A lone aspartate interrupts a stripe of valines and leucines on protein GrpE from a Marinimicrobia bacterium, placing a negative charge beside an otherwise greasy stretch of helix. This surface was the target for a 70-residue minibinder that lay against it with two helices and the loop between them. Every structure and outcome here came from a prediction model, and nothing was measured at the bench.

Target sequence: MSPKEDKKKKQVRKKENTPVKKGAKPVVKINKDKLVIEELAKQLTKLEDKQLRLKAEFENFRKRKEKEILDLIQYEGKDVLKAMISVVDDLERLYTAVEKNDEVDQSLKEGMALILSKVEKIFFDREVASFGEAGELLDSELHDALMVRQEEDKNDNEIIEVFEKGYKYRDRVIRHAKVVVNKT

Starting binder: MNPFVYILELVVRLIEKIIASGYPNGRSIREPVSQLKSDFERLREFVTDDDDRRRFDELLERYEELIREM

This is the structural model for those sequences.
């Protein structure tokens, strides 16, 4: 029988009292290494499962706190955010109006970028994010489709044009995006 | 500094820069500029510190002057 049958046989776990060979140390060491690798693999799996459970617990806790915060500041916090969103909308309209009349020089672009950066900081600190850009797929939880067009180069239900950006606080929608979607 | 005061100050500086750049027809942007001022007027009620509110009102006055220059 080939040496392969010797390798198919279970490694002797028990330390034999017989000094089988000088190579018996490698065989015993191989059995110990296999047990250590198996135990480490079990520990790795256990830690991965624990990590998944902790992540799920954290996400559930976060959702509960978001709901509590929204319920507490729903009246006043919402009004501040709506006012700031209007500032962003009208600032972008101003920039577009300037751009249409003349090529916007670098100094004006830098000034606009600075203002938007500061507003983004305010939104980021309040966990507010915008959404609703061309190329996204329509999601009824995020977008209001105001119009439908057909463009051959676009996917079905792809957003072609954005009339108004949407905004969310964490995972809660403050304002739906108002968009034009493609129907093939 | 109150973030709304700071943002309004940056916007006022942007509009000064637009006017100074020799924008040839201020009338074409006067409506967007005026609408943006109205947005900041609505933010005023959220500026609660007296010193910050005083500065905010000074900036709104400057903003109105810039609209008249257009």
């Amino acid at each position: 029988m080939s040496p392969k049958e010797d390798k198919k046989k279970k490694q002797v776990r028990k330390k034999e009292n017989t000094p089988v060979k000088k190579g018996a140390k490698p065989v015993v060491k191989i059995n110990k290494d296999k047990l250590v690798i198996e135990e480490l693999a079990k520990q790795l799996t256990k830690l991965e499962d624990k990590q998944l459970r902790l992540k799920a617990e954290f996400e559930n806790f976060r959702k509960r706190k978001e709901k509590e915060i929204l319920d507490l500041i729903q009246y006043e916090g919402k009004d501040v955010l709506k006012a700031m969103i209007s500032v962003v909308d009208d600032l972008e309209r101003l920039y577009t109006a300037v751009e249409k009349n003349d090529e916007v020089d670098q100094s004006l672009k830098e000034g606009m970028a600075l203002i938007l950066s500061k507003v983004e900081k305010i939104f980021f600190d309040r966990e507010v994010a915008s959404f609703g850009e061309a190329g996204e797929l329509l999601d009824s939880e995020l977008h209001d489709a105001l119009m439908v067009r057909q463009e051959e180069d676009k996917n079905d239900n792809e957003i072609i044009e954005v009339f108004e950006k949407g905004y969310k606080y964490r995972d809660r929608v403050i304002r739906h995006a108002k968009v034009v979607v493609n129907k093939t | 500094m109150n973030p709304f005061v700071y943002i309004l100050e940056l916007v006022v500086r942007l509009i000064e820069k637009i006017i100074a750049s020799g924008y040839p027809n201020g009338r074409s942007i006067r409506e967007p500029v005026s609408q943006l001022k109205s947005d900041f007027e609505r933010l005023r009620e959220f500026v609660t510190d007296d010193d910050d509110r005083r500065r905010f009102d000074e900036l709104l006055e400057r903003y109105e002057e810039l609209i008249r220059e257009m």

The binder's first helix ran mainly along target residues Ser107 to Ile122. Its second followed the stretch from Asp79 to Asn101, which includes that aspartate, Asp90.

The first candidate, Gln35His in the second helix, came out behind the starting design in the prediction. Glutamine had grazed the target's Asp90 and Arg93, while histidine brushed only Asp90. Farther off, binder Leu14 gained target Met112, but binder Leu10 left target Leu114 and binder Lys17 lost its hydrogen bond to target Ser107. The small local change offered little explanation.

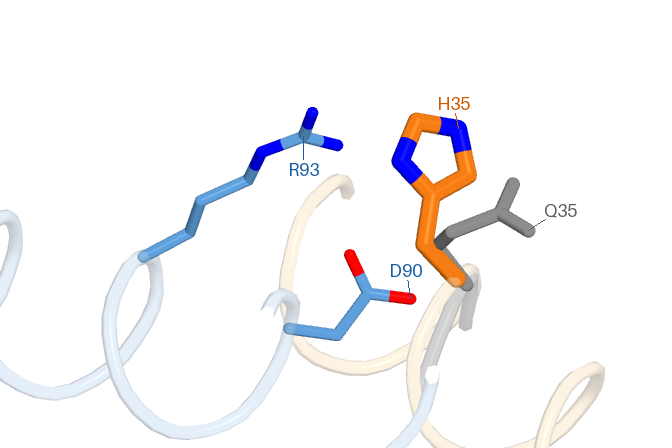
Gln35His beside target Asp90 and Arg93, with the old side chain in gray, the new one in orange and target residues in blue. Each close-up shows one of several predicted models, with close polar atoms joined by dashes; the discussion ignores those that don't recur across predictions.

Asp39Gln, a turn along the same helix, made the design far less likely to bind, by the model. The binder's aspartate had rested against target Ser86, Val87 and Asp90. Removing a negative charge so near another might seem helpful, yet the model could no longer place the binder with confidence, leaving no new contacts to interpret.

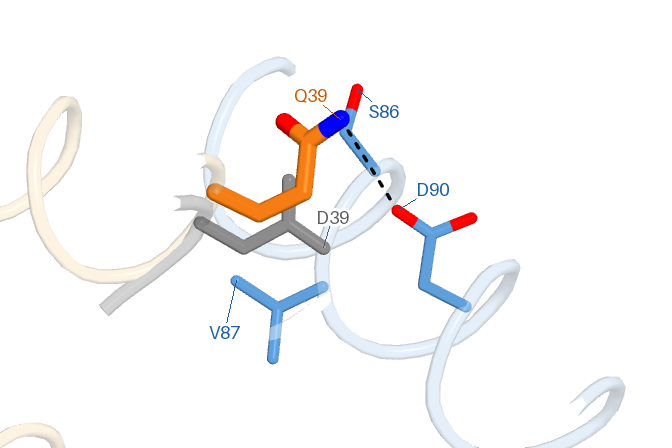
Asp39Gln with target Ser86, Val87 and Asp90.

Pro32Leu, also in the second helix, was expected to help. Proline had touched target Leu94, and leucine reached Arg93 as well. A longer nonpolar side chain can lie along an arginine's carbon stem, and leucine suits a helix better than proline, so both effects may have contributed. This became the best design so far.

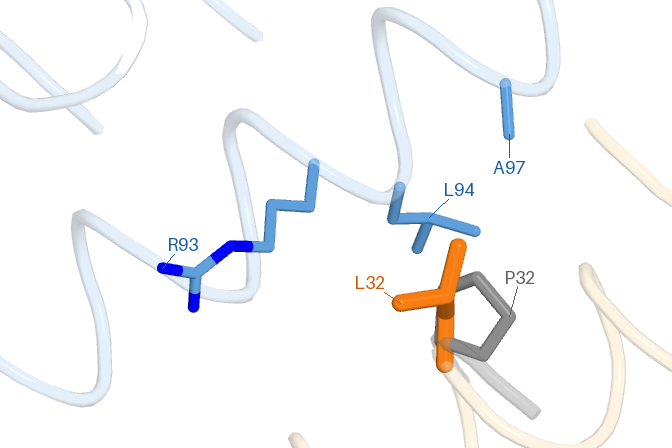
Pro32Leu with target Arg93, Leu94 and Ala97.

The next candidate added Tyr6Glu and Ser21Gly in the first helix and came out ahead in the prediction. Tyrosine had leaned on target Lys118; glutamate kept that contact and added a salt bridge. Serine had skimmed target Asp105 and Leu108, whereas glycine made no lasting contact. Binder Tyr23 gained target Val104 but lost a hydrogen bond to the backbone of Glu103, and binder Ile18 left target Leu94. The charge pair is a plausible cause, though neither swap was tested alone. Both joined Leu32 in the best design so far.

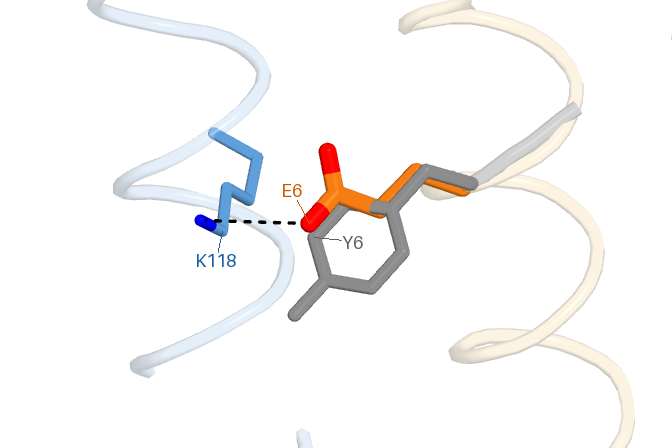
Tyr6Glu with target Lys118.

Against that design, Lys17Ile in the first helix was expected to hurt badly. Lysine's hydrogen bond to target Ser107 gave way to nonpolar contact with Leu108. Binder Leu14 also slipped off target Gly111, while binder Leu10 picked up target Lys118. Extra greasy contact apparently could not replace a long side chain with a polar tip.

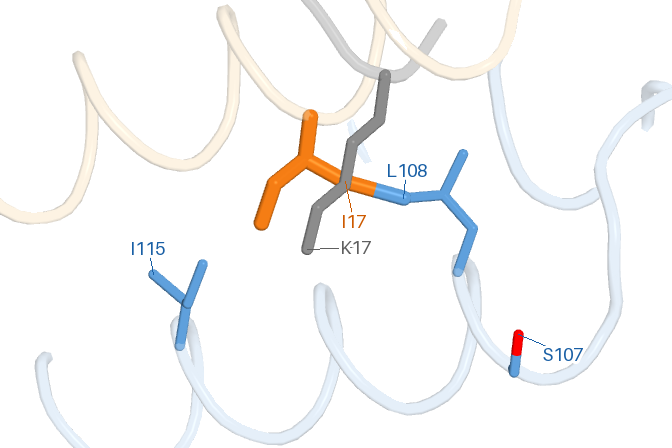
Lys17Ile with target Ser107, Leu108 and Ile115.

Ile7Val, earlier in that helix, came out level in the prediction and was not kept. Isoleucine had spanned target Lys118, Val119 and Ile122, and the shorter valine met only Val119. The position seemed to tolerate a little less hydrophobic bulk.

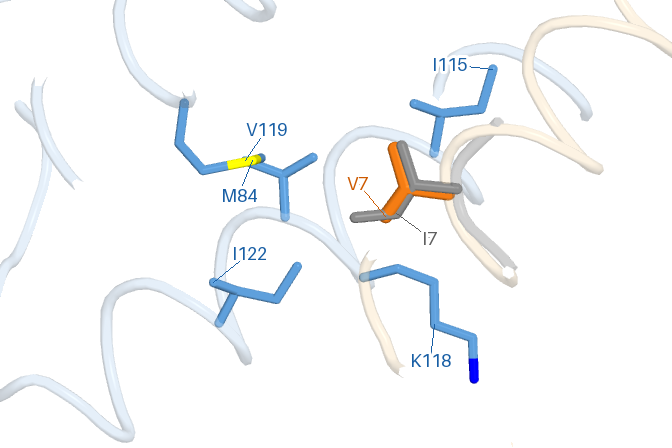
Ile7Val with target Met84, Ile115, Lys118, Val119 and Ile122.

Pairing Leu10Phe in the first helix with Tyr23Phe in the loop left the candidate far behind in the prediction. Position 10 held on to target Ile115 but traded Leu114 for Lys118. Without its hydroxyl, position 23 lost a hydrogen bond to the backbone of target Asp105, along with contacts to Val98 and Asp102, keeping Val104 and Leu108. Binder Phe4, Ile7 and Leu14 shed contacts too. Either a loosened loop or the bulkier ring at position 10 could have been responsible.

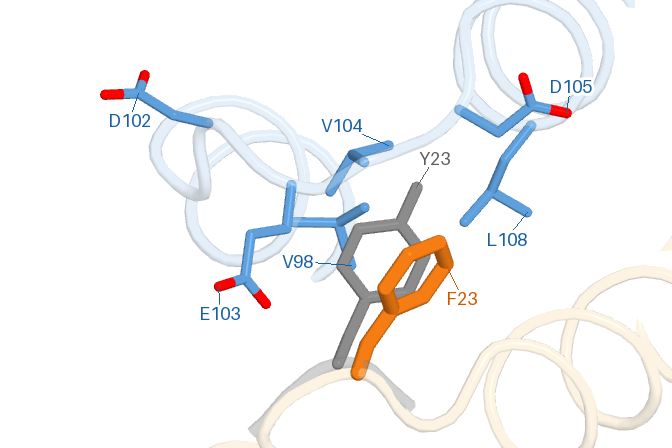
Tyr23Phe with target Val98, Asp102, Glu103, Val104, Asp105 and Leu108.

With Val11Ile in the first helix, the binder was about as likely to bind as before, by the model. Both branched side chains sat against target Ile115. Binder Ile18 reached target Leu94 and binder Arg42 formed a hydrogen bond to target Ser86, without evident benefit, so valine stayed.

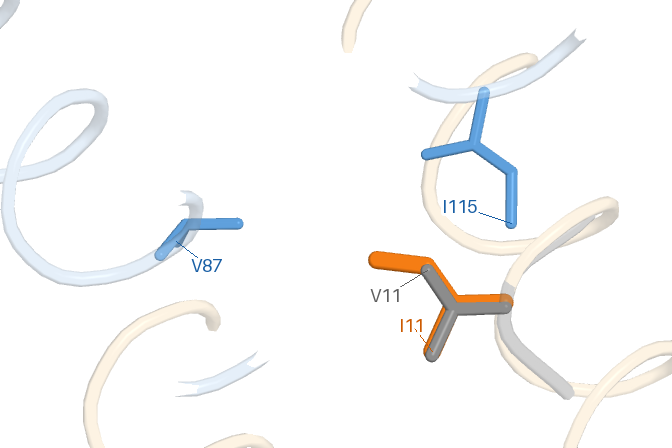
Val11Ile with target Val87 and Ile115.

Asp39Phe and Leu43Glu, together in the second helix, were expected to hurt severely. Aspartate had lain against target Ser86 and Val87, and leucine against Ala83 and Met84; after the swaps, no reliable binding arrangement emerged. Burying a charge on a nonpolar patch is usually costly, but replacing Asp39 alone had already had a similar effect, so the blame could not be assigned.

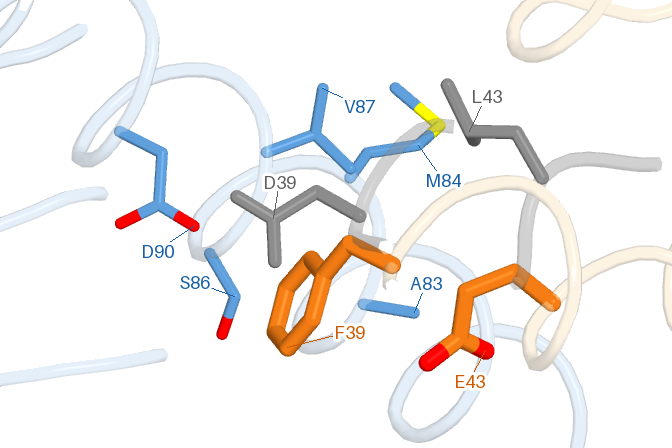
Asp39Phe and Leu43Glu with target Ala83, Met84, Ser86, Val87 and Asp90.

Phe46Lys, farther along that helix, came out far behind in the prediction. The ring had covered target Asp79 and Val80, while lysine touched only Val80 and formed no salt bridge with the nearby acids. First-helix contacts shifted as well, with binder Phe4 leaving target Ile122. Despite its negative charge, this patch appeared to prefer a broad nonpolar partner.

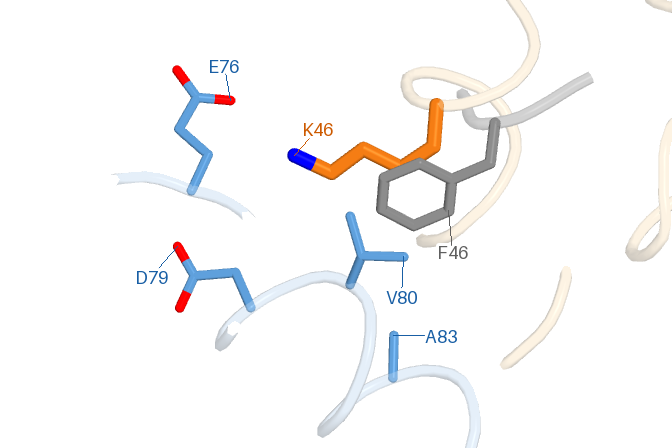
Phe46Lys with target Glu76, Asp79, Val80 and Ala83.

Val11Ile returned alongside Leu32Met, a combination expected neither to help nor to hurt. Position 11 again met target Ile115. Methionine kept target Leu94 and exchanged Arg93 for Ala97, while binder Ile29 lost target Val98. Another sizable hydrophobic residue seemed to serve about as well at position 32, and neither swap was carried forward.

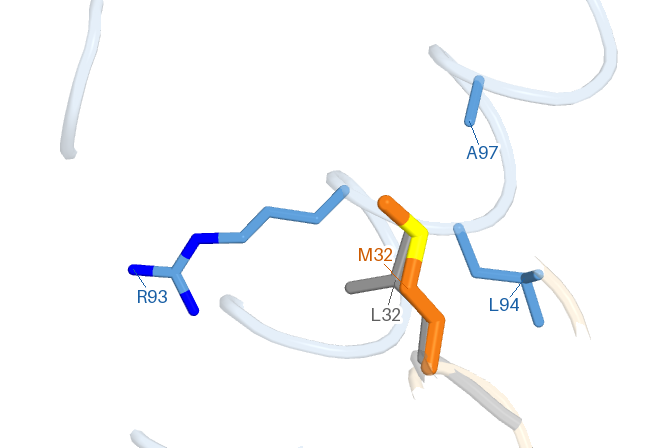
Leu32Met with target Arg93, Leu94 and Ala97.

Gln35Met drew level with the best design so far in the prediction. Methionine settled against target Asp90, which glutamine had only brushed. A nonpolar side chain offers a carboxylate little, which may be why the closer contact brought no gain. Glutamine stayed.

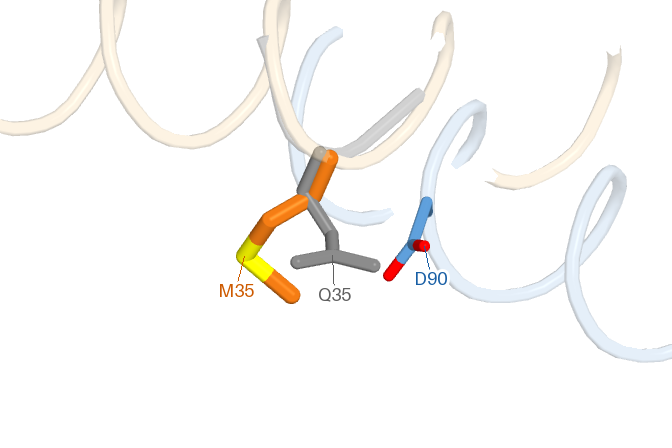
Gln35Met with target Asp90.

By the model, Leu32Asn made binding less likely. Asparagine still touched target Leu94 but fell short of Arg93. Elsewhere, binder Ile18 gained target Leu94 and binder Leu14 lost target Met112. Taken with proline and methionine, this suggested that position 32 needed both reach and nonpolar character.

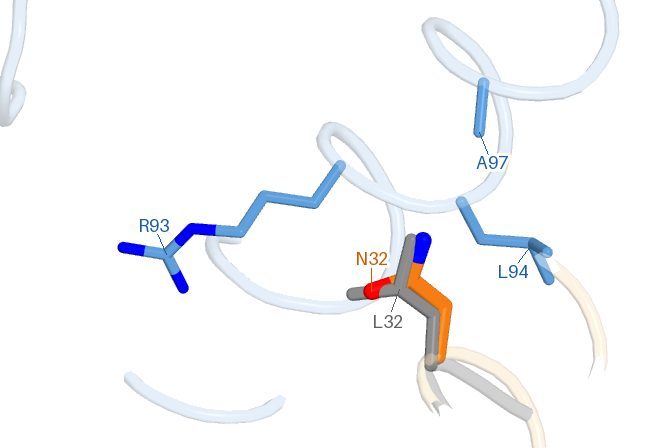
Leu32Asn with target Arg93, Leu94 and Ala97.

Ile29Leu, near the start of the second helix, came out even in the prediction and was set aside. The side chain kept target Val98 and moved from Ala97 to Leu94, apparently a fair trade between hydrophobic neighbors.

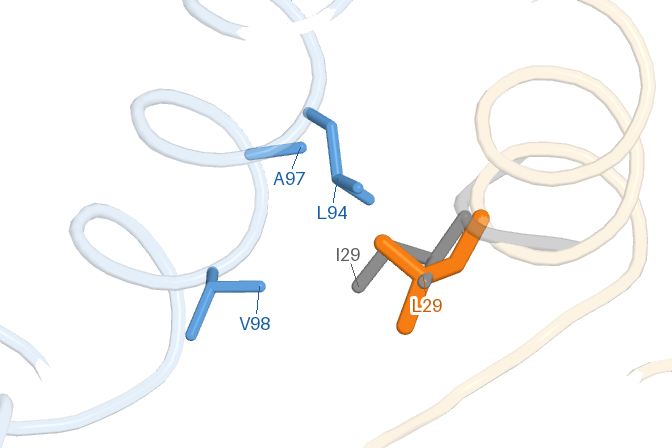
Ile29Leu with target Leu94, Ala97 and Val98.

A candidate combining Lys17Leu and Asp39Ser was less likely to bind, by the model. Leucine lay against target Ser107 and Leu108 but could not supply lysine's hydrogen bond. Serine retained target Ser86 and Val87 and replaced the like-charge encounter with a hydrogen bond to Asp90. Among other shifts, binder Pro3 and Ile7 both let go of target Ile122. The loss echoed Lys17Ile, although serine's own effect remained unknown.

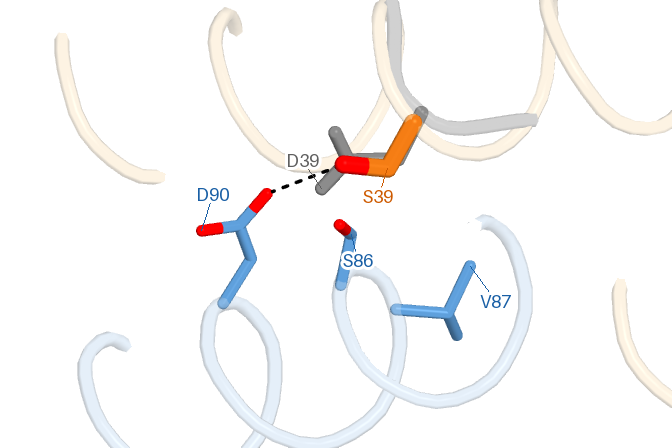
Asp39Ser with target Ser86, Val87 and Asp90.

Phe40Val in the second helix was expected to hurt. Both residues touched target Val87, but with valine, binder Ile7 lost target Val119 and Ile122, and binder Leu14 lost target Met112. New contacts from binder Ile18 and Asp39 did not compensate. The large ring may have helped hold the first helix in position.

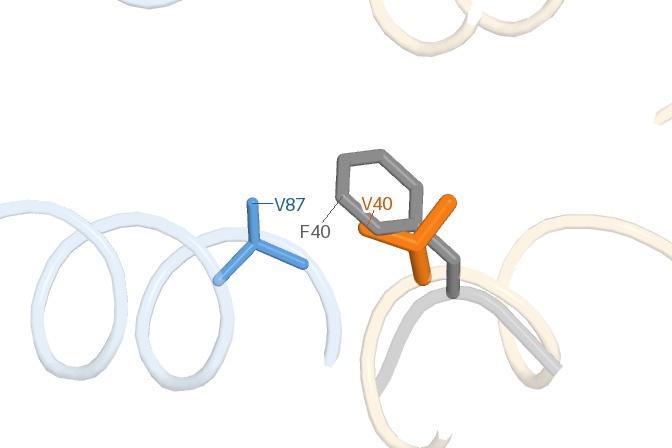
Phe40Val with target Val87.

The best design overall carried Tyr6Glu, Ser21Gly and Pro32Leu. It came out far ahead of the starting binder in the prediction, with a confidently modelled interface.

Final binder: MNPFVEILELVVRLIEKIIAGGYPNGRSIRELVSQLKSDFERLREFVTDDDDRRRFDELLERYEELIREM

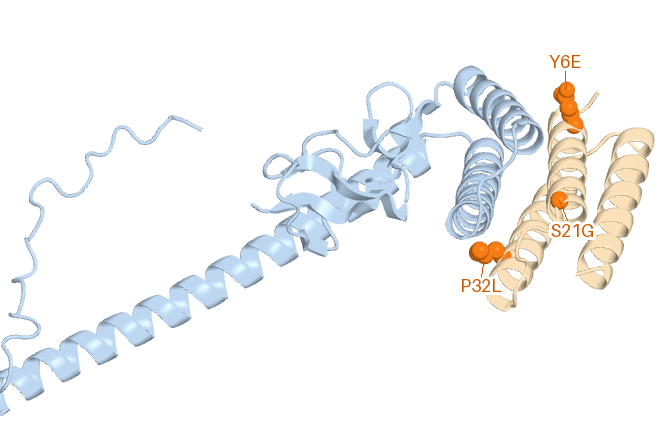
The whole final complex, with the target in pale blue, the binder in pale orange and the side chains that differ from the start as orange spheres.

The predictions favored a broad hydrophobic face against this target. On the binder's first helix, Phe4, Ile7, Leu10, Val11, Leu14 and Ile18 supplied it, and on the second, Ile29, Leu32, Val33, Leu36, Phe40, Leu43 and Phe46. Position 32 did best with leucine or methionine over target Leu94, and positions 40 and 46 with their aromatic rings. Similar aliphatic residues were interchangeable at positions 7, 11 and 29.

Around that face, the favored design had specific polar partners: binder Glu6 for target Lys118, binder Lys17 for target Ser107, and binder Tyr23 for the backbone of target Asp105. Of these, only Lys17 was probed alone, and Glu6 arrived together with Gly21. The predictions argued against trading the polar groups at positions 17 and 23 for greasy ones, putting small or polar residues in place of the large hydrophobic ones, or using histidine at position 35. They also favored keeping Asp39, since every candidate that replaced it fell behind, however awkward its charge looked beside the target's Asp90.